# Designing a minibinder for a DUF6762 family protein from Clostridium tyrobutyricum

Target sequence: MDFSTLVLIEKDRDTGLIKNRLGSYNAVDGAQYIRKMYYDGNCVNVYFNTNKDVEDWQYYAIFDMFEKYKFNENNFEIEEVEDEYNPTWIVKFDYNNDHNLMENRLNTLCNLINTCINKVFNDIEDKRQEYED

Starting binder sequence: SKEELERIEKEFDAFIKNAEDFKFSKEEIKELKKMFIEAELSGSEELEKEFLQKVYELQKKHQ

A model of the two together, with the target as the first chain:
Amino acid sequence: MDFSTLVLIEKDRDTGLIKNRLGSYNAVDGAQYIRKMYYDGNCVNVYFNTNKDVEDWQYYAIFDMFEKYKFNENNFEIEEVEDEYNPTWIVKFDYNNDHNLMENRLNTLCNLINTCINKVFNDIEDKRQEYED
Amino acid sequence: SKEELERIEKEFDAFIKNAEDFKFSKEEIKELKKMFIEAELSGSEELEKEFLQKVYELQKKHQ
Repeated sequence: MDFSTLVLIEKDRDTGLIKNRLGSYNAVDGAQYIRKMYYDGNCVNVYFNTNKDVEDWQYYAIFDMFEKYKFNENNFEIEEVEDEYNPTWIVKFDYNNDHNLMENRLNTLCNLINTCINKVFNDIEDKRQEYED
Repeated sequence: SKEELERIEKEFDAFIKNAEDFKFSKEEIKELKKMFIEAELSGSEELEKEFLQKVYELQKKHQ
């Protein structure tokens, strides 16, 4: 297993520029889908995508069938991000300055991402007819 | 140590990914990496502030 690192930055609320580095956390499976992770002064924002290109019909099927409710059950806000090349979501949750608690939250998130991404690709396998024009 | 340096380099790679949209030049990224490594190895708060200030300046340059 190749261990990678997740870095949480702080963005300036007014300018959107990187203001600070808040912490570094050990990455687990699922972290490969994360594109950006930053604190905006209010909450932590995590963008993740499919980490691979998809066909047009898959794009729609993935958004339709992705199990967002599992994130809400773990107190993560999640929304779809439109107009990205690959299906993308943004997750929001509270910042915690306790390193271990924050790392545990991120590990939970990564596991959810990994599980839900793998599941949605399985779920759409026989749905091509429904989503093709 | 070799292990510590490897960890620091992975942290820099993860950090700089957050600035990829600014499209810093290869030379700018190399300078930032050097500053980051020096700050982390030394544990110096002053060098960390200098690193962050440089990141801020480069972002404004590429805006």

All structures and binding outcomes here are computed predictions, and none has been measured in an experiment.

## The strands around target S24 and R21

The first mutant is E11R+L52F. Binder E11, in helix 1, rests against target T5 and S24, and L52, in helix 3, lies on target N20. With these changes included, the binder is predicted to fall far short of the starting design. R11 brings a positive charge near target R21, F52 spreads across target I18 through R21, and binder F15 loses target V7 and R21. Repulsion, crowding or both could be responsible.

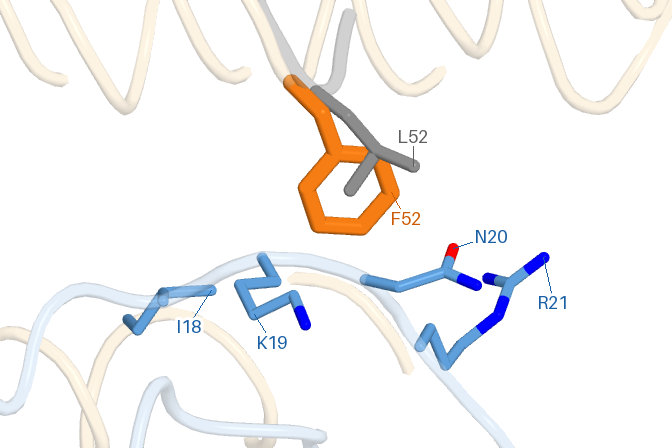
L52F beside target I18, K19, N20 and R21, with the old side chain gray, the new one orange and the target's residues blue. Only one of the repeated predictions is pictured each time, with dashes for its possible hydrogen bonds; the text counts only contacts that most of the models share.

The starting sequence remains the working design and next takes E11D+Q63E. E11 lies on target T5 and S24, while the terminal Q63 only grazes target L17. What follows for predicted binding is impairment. D11 keeps T5 and hydrogen-bonds to S24, and E63 stays marginal, so the contacts offer no clear explanation.

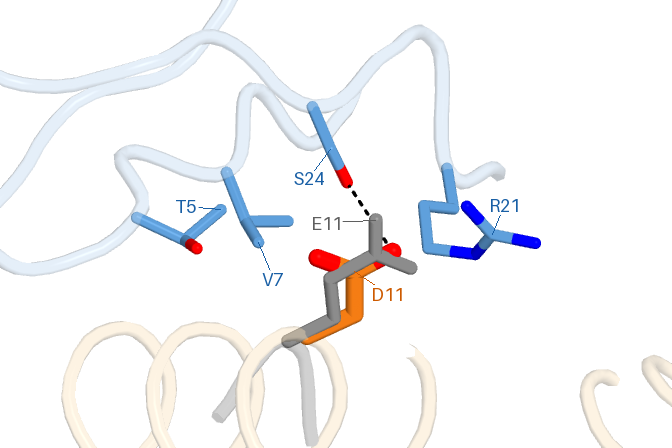
E11D with target T5, V7, R21 and S24.

In F15Y+E48K, the residues replaced are F15, which covers target V7, I9, I18 and R21, and E48, which forms a salt bridge from helix 3 to R21. The pair produces far weaker predicted binding. No reliable bound arrangement emerges. A lysine would repel the arginine that glutamate attracts, which is a plausible cause, though the tyrosine cannot be excluded.

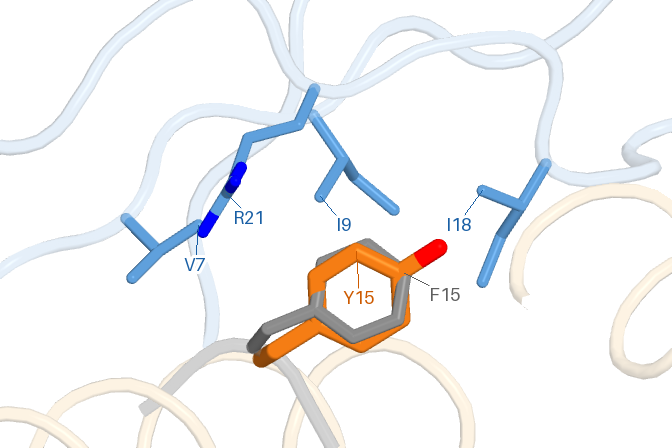
F15Y with target V7, I9, I18 and R21.

## Helix 1 and helix 3 around target I9 and I18

K17Q+A19F alters helix 1. K17 hydrogen-bonds to the backbone of target I34 and lies against the similarly charged R35, while A19 hardly reaches target I18. The predicted effect on binding is favorable, and this mutant becomes the working design. Q17 hydrogen-bonds to the backbones of both I34 and R35, and F19 settles on target I9 and I18. Elsewhere, binder E11 and Q59 gain hydrogen bonds to target S24 and the G16 backbone, while binder F22 leaves target L17. Relieved repulsion and better hydrophobic burial may both contribute.

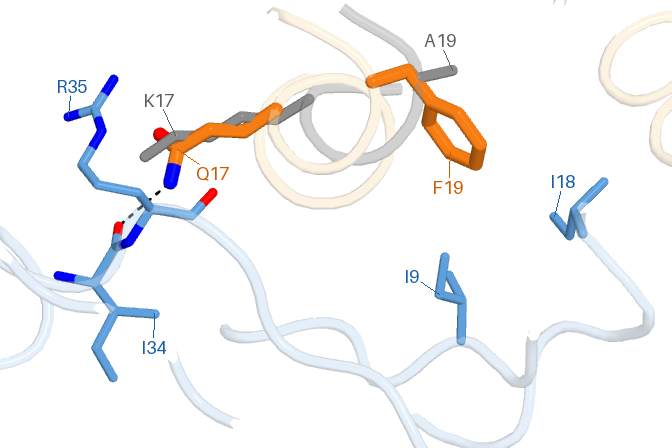
K17Q and A19F with target I9, I18, I34 and R35.

E48D+L52F shortens the acid that pairs with target R21 and enlarges the leucine now lying on target I18 and N20. As a result, much predicted affinity is lost. The model cannot place the binder with confidence. Aspartate may fall short of the arginine, and phenylalanine, shared with the first mutant, may be too bulky here.

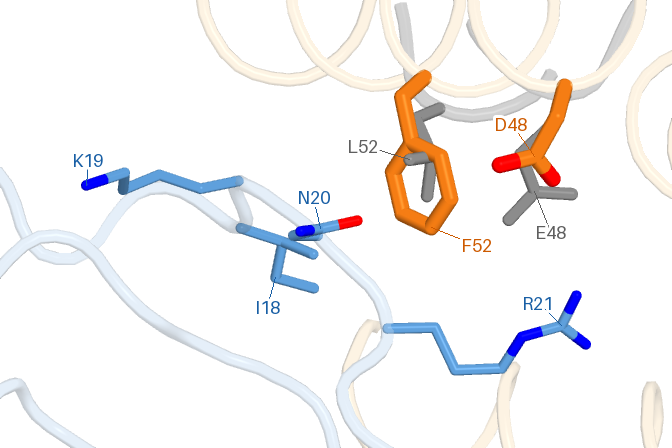
L52F and E48D with target I18, K19, N20 and R21.

F15V+Q59Y replaces the ring over target V7, I9, I18 and R21, along with a helix 3 glutamine that lies on target L17 and I18 and hydrogen-bonds to the G16 and I18 backbones. Carrying both, the binder is expected to underperform the working design badly. Its position is again uncertain. Valine would cover less of the hydrophobic patch, and tyrosine is unlikely to reproduce the amide's hydrogen bonds.

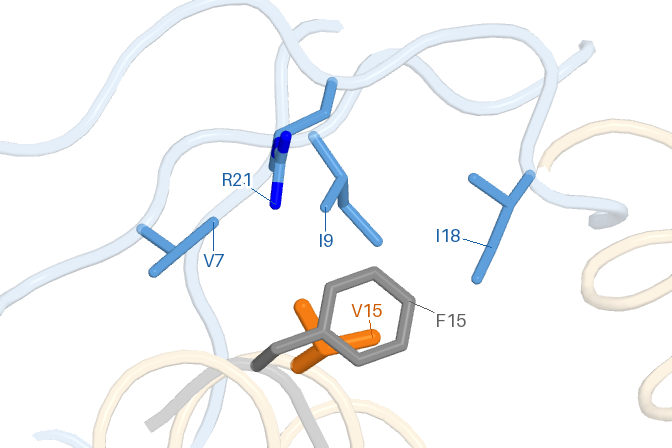
F15V with target V7, I9, I18 and R21.

The binder is next changed by E11H+F19W. E11 at this point has a salt bridge to target R21 and a hydrogen bond to S24, and F19 sits on target I9 and I18. Severe impairment of predicted binding follows. With no dependable model of the complex, the reasons are conjecture: histidine gives up the negative charge, and tryptophan may overfill the site.

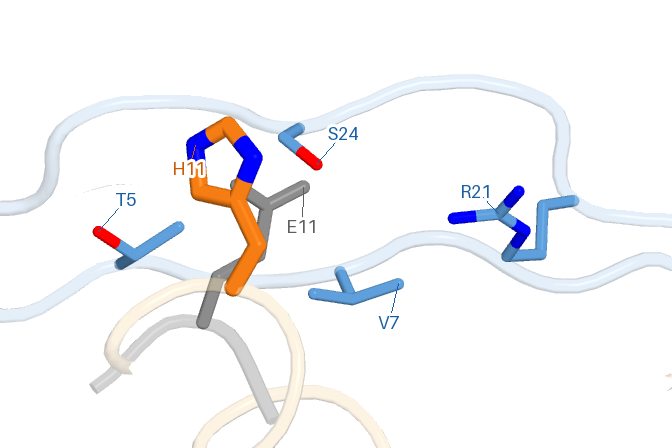
E11H with target T5, V7, R21 and S24.

F19Y+V55E adds polarity to two side chains touching target I18: F19, which also meets target I9, and V55 in helix 3. This produces much weaker modelled binding. Y19 keeps only I18, and E55 scarcely touches it. Binder F15 also loses I18 and L52 loses target N20, while helix 1 makes some new contacts through A14 and N18. A hydroxyl and a carboxylate are probably costly to bury against isoleucine.

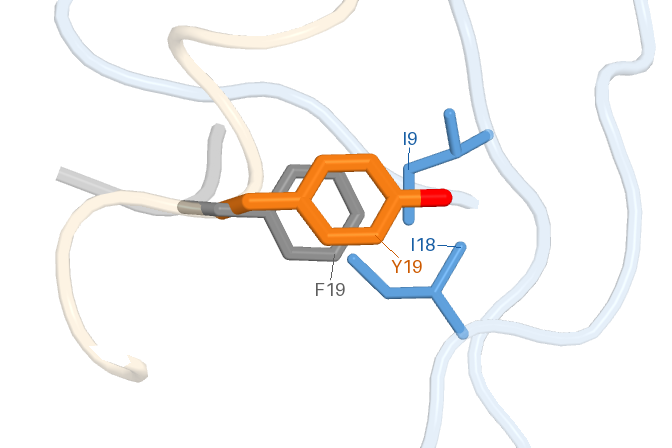
F19Y with target I9 and I18.

L52I+Y56K falls within helix 3, where L52 contacts target I18 and N20 and Y56 contacts target L17. Its computed effect on binding is favorable, so both changes join the working design. I52 keeps the leucine's partners, and K56 lies along both L17 and I18, although binder Q59 stops packing against I18. Lysine's long hydrocarbon stem may cover these residues while its charge stays in water, but neither change is tested alone.

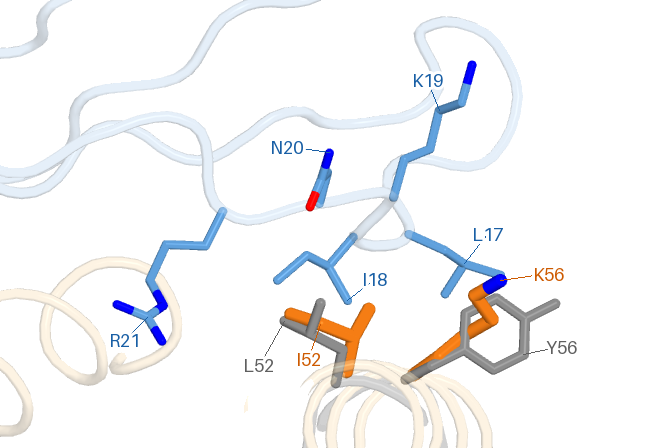
L52I and Y56K with target L17, I18, K19, N20 and R21.

In N18I+F19Y, binder N18 starts out against target I9 with a hydrogen bond to the M37 backbone, and F19 against target I9 and I18. Predicted affinity drops sharply as a result. The new isoleucine touches target V7 and I9 but cannot make the hydrogen bond, and Y19 only brushes the phenylalanine's partners. Binder E11, A14 and Q17 lose contacts too, suggesting that helix 1 sits less well.

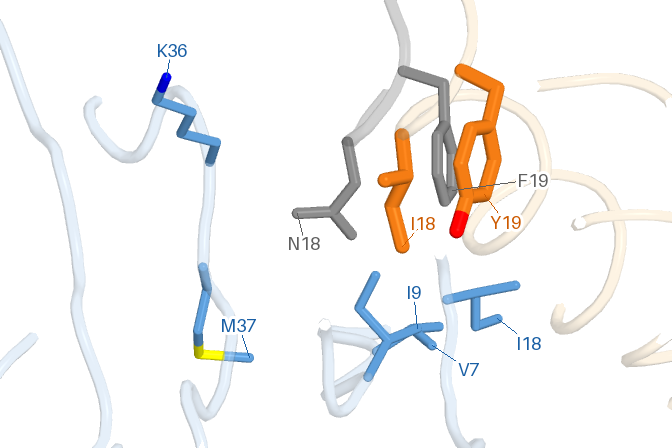
N18I and F19Y with target V7, I9, I18, K36 and M37.

## Target R21 and the neighboring strands

E40S+F51L replaces E40, a helix 2 residue salt-bridged to target R21, and F51, a helix 3 residue with no consistent target contact. With this pair included, the binder is predicted to outbind the working design, and the mutant takes over that role. S40 hydrogen-bonds to R21, and L51 just reaches it. Binder E11 gains packing on target T5 and V7, while F15 leaves R21 and K56 leaves target L17. Smaller side chains may let the helices settle differently, though the contacts do not fully explain the gain.

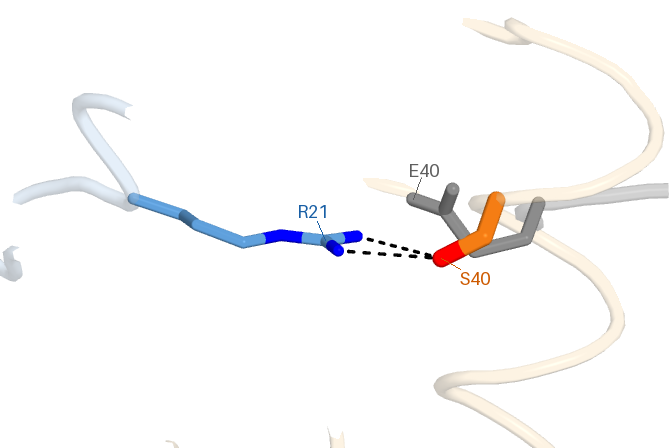
E40S with target R21.

E11Y+F36W puts larger rings in place of E11, on target T5, V7 and S24, and F36, which lies on target R21 from helix 2. What follows is a large impairment in predicted binding. Y11 keeps those partners and adds a hydrogen bond to target N26, and W36 stays on R21, but binder S40 loses its bond to that arginine. Tryptophan may crowd R21, or the negative charge at position 11 may be missed.

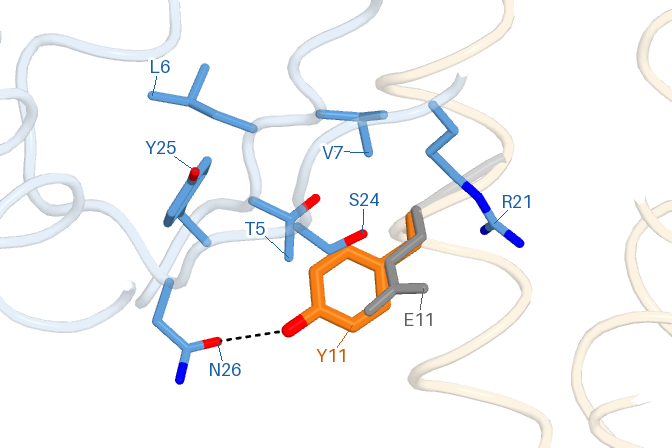
E11Y with target T5, L6, V7, R21, S24, Y25 and N26.

K10F+F15Y changes K10, salt-bridged to target D2, and F15, now on target V7, I9 and I18. It leaves predicted binding essentially unaltered, and the working design is kept. F10 makes only glancing contact with D2 and T5, while Y15 retains the hydrophobic patch and adds target R21. Either both changes are tolerated or they offset each other. This makes E48K the likelier cause of the loss with F15Y+E48K, although the surrounding sequence has since changed.

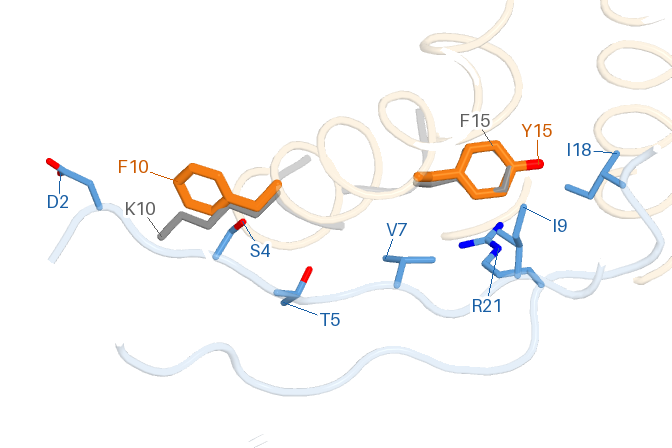
F15Y and K10F with target D2, S4, T5, V7, I9, I18 and R21.

## The target backbone and the hydrophobic patch

Q17N+Q59N shortens two glutamines. Q17 hydrogen-bonds to the backbone of target I34 and R35, and Q59 to that of target G16 and I18. The predicted effect is strongly unfavorable. N17 only skims target R35 and K36, N59 keeps just its contact with target L17, and their backbone hydrogen bonds are gone. Asparagine has the same amide but is a methylene shorter, so reach is the likely problem.

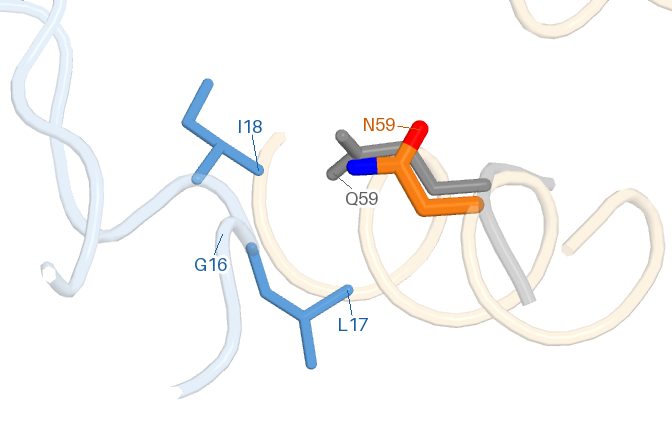
Q59N with target G16, L17 and I18.

F19V+V55W shrinks the side chain on target I9 and I18 and enlarges the valine that also meets I18. As a result, a great deal of computed affinity is lost. V19 has no lasting target contact, while W55 touches only I18, as the valine did. Binder F15 regains target R21, but E11 loses target T5 and E20 loses a salt bridge to target R35. Bulk on helix 3 apparently cannot replace the ring on helix 1.

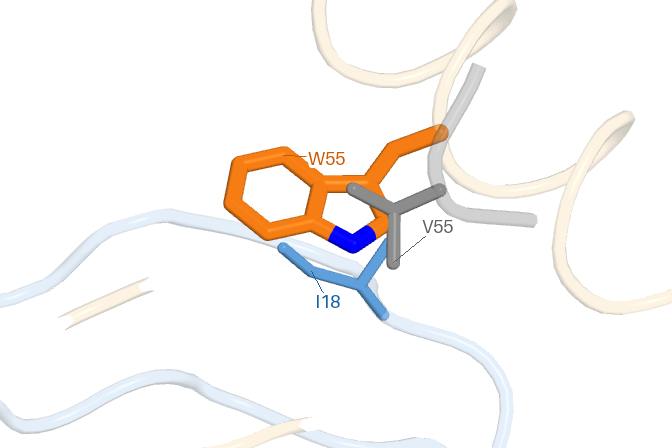
V55W with target I18.

Q17K+F19A restores two starting residues, removing the glutamine bonded to the target I34 and R35 backbone and the ring on target I9 and I18. With these reversions, the binder is expected to underperform the working design. K17 again puts positive charge beside R35, A19 barely reaches I9, and binder E20 loses its salt bridge to R35. New contacts from binder N18 to target V7 and K36 do not appear to compensate. This supports the value of Q17 and F19 together without separating them.

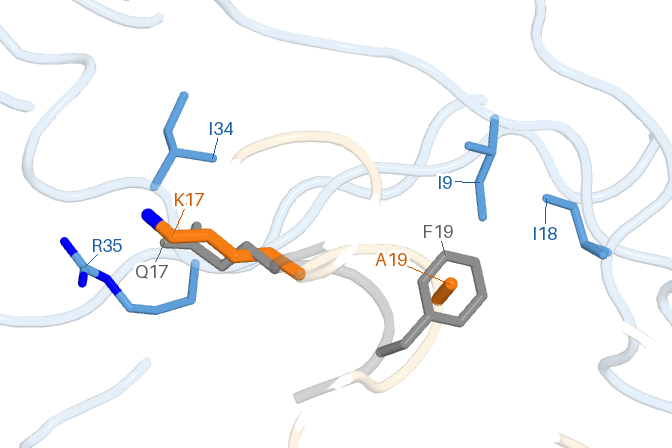
Q17K and F19A with target I9, I18, I34 and R35.

The binder is changed by N18K+F36W, where N18 touches target I9 and bonds to the M37 backbone, and F36 lies on target R21. Predicted binding is heavily impaired. K18 hydrogen-bonds to the backbones of target V7 and M37, and W36 stays on R21. However, binder E11 and A14 lose V7, and Q17 loses its bond to target I34. The longer lysine may displace helix 1, and tryptophan at 36 is again a suspect.

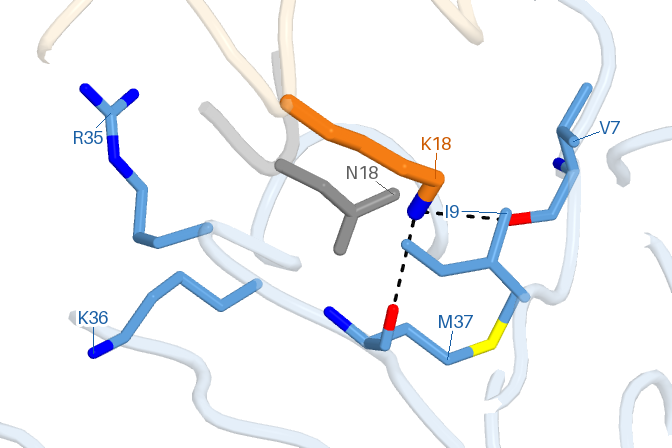
N18K with target V7, I9, R35, K36 and M37.

## What the target wants from a binder

The best design carries K17Q+A19F+E40S+F51L+L52I+Y56K. It is predicted to bind far better than the starting design, and its interface is modelled with confidence.

Final binder sequence: SKEELERIEKEFDAFIQNFEDFKFSKEEIKELKKMFIEASLSGSEELEKELIQKVKELQKKHQ

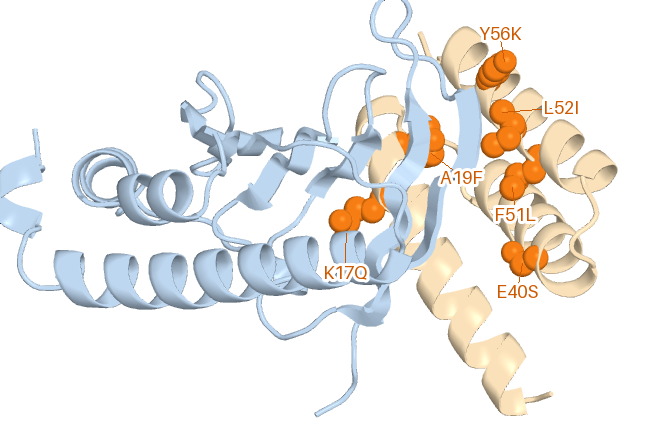
The final complex, with the target pale blue, the binder pale orange and the side chains that differ from the start shown as orange spheres.

Because the changes come in pairs, preferences at single positions are inferences. The predictions favor close-fitting hydrophobic cover for target V7, I9 and I18. On helix 1, that means an aromatic ring at 15, where tyrosine appears tolerable, and phenylalanine at 19, where mutants with smaller, larger or more polar residues all fare worse. On helix 3, it means compact I52 and V55, supported by the stem of K56.

Around this patch, the predictions favor neutral amides that reach the target backbone: binder Q17 for target I34 and R35, N18 for M37, and Q59 for G16 and I18. Binder E48 pairs with target R21, with F36, S40 and L51 nearby, and glutamate remains the preferred residue at 11. Binder E20 and D21 complement target R35 and K36, and K60 covers target L17, though these positions are never varied. The salt bridge from K10 to target D2 may be dispensable.

The predictions argue against positive charge near target R21 or R35, shortened glutamines, polar groups at 19 or 55, and larger rings at 36, 52 or 55. New contacts at a changed position do not guarantee better predicted binding, so check what its neighbors lose.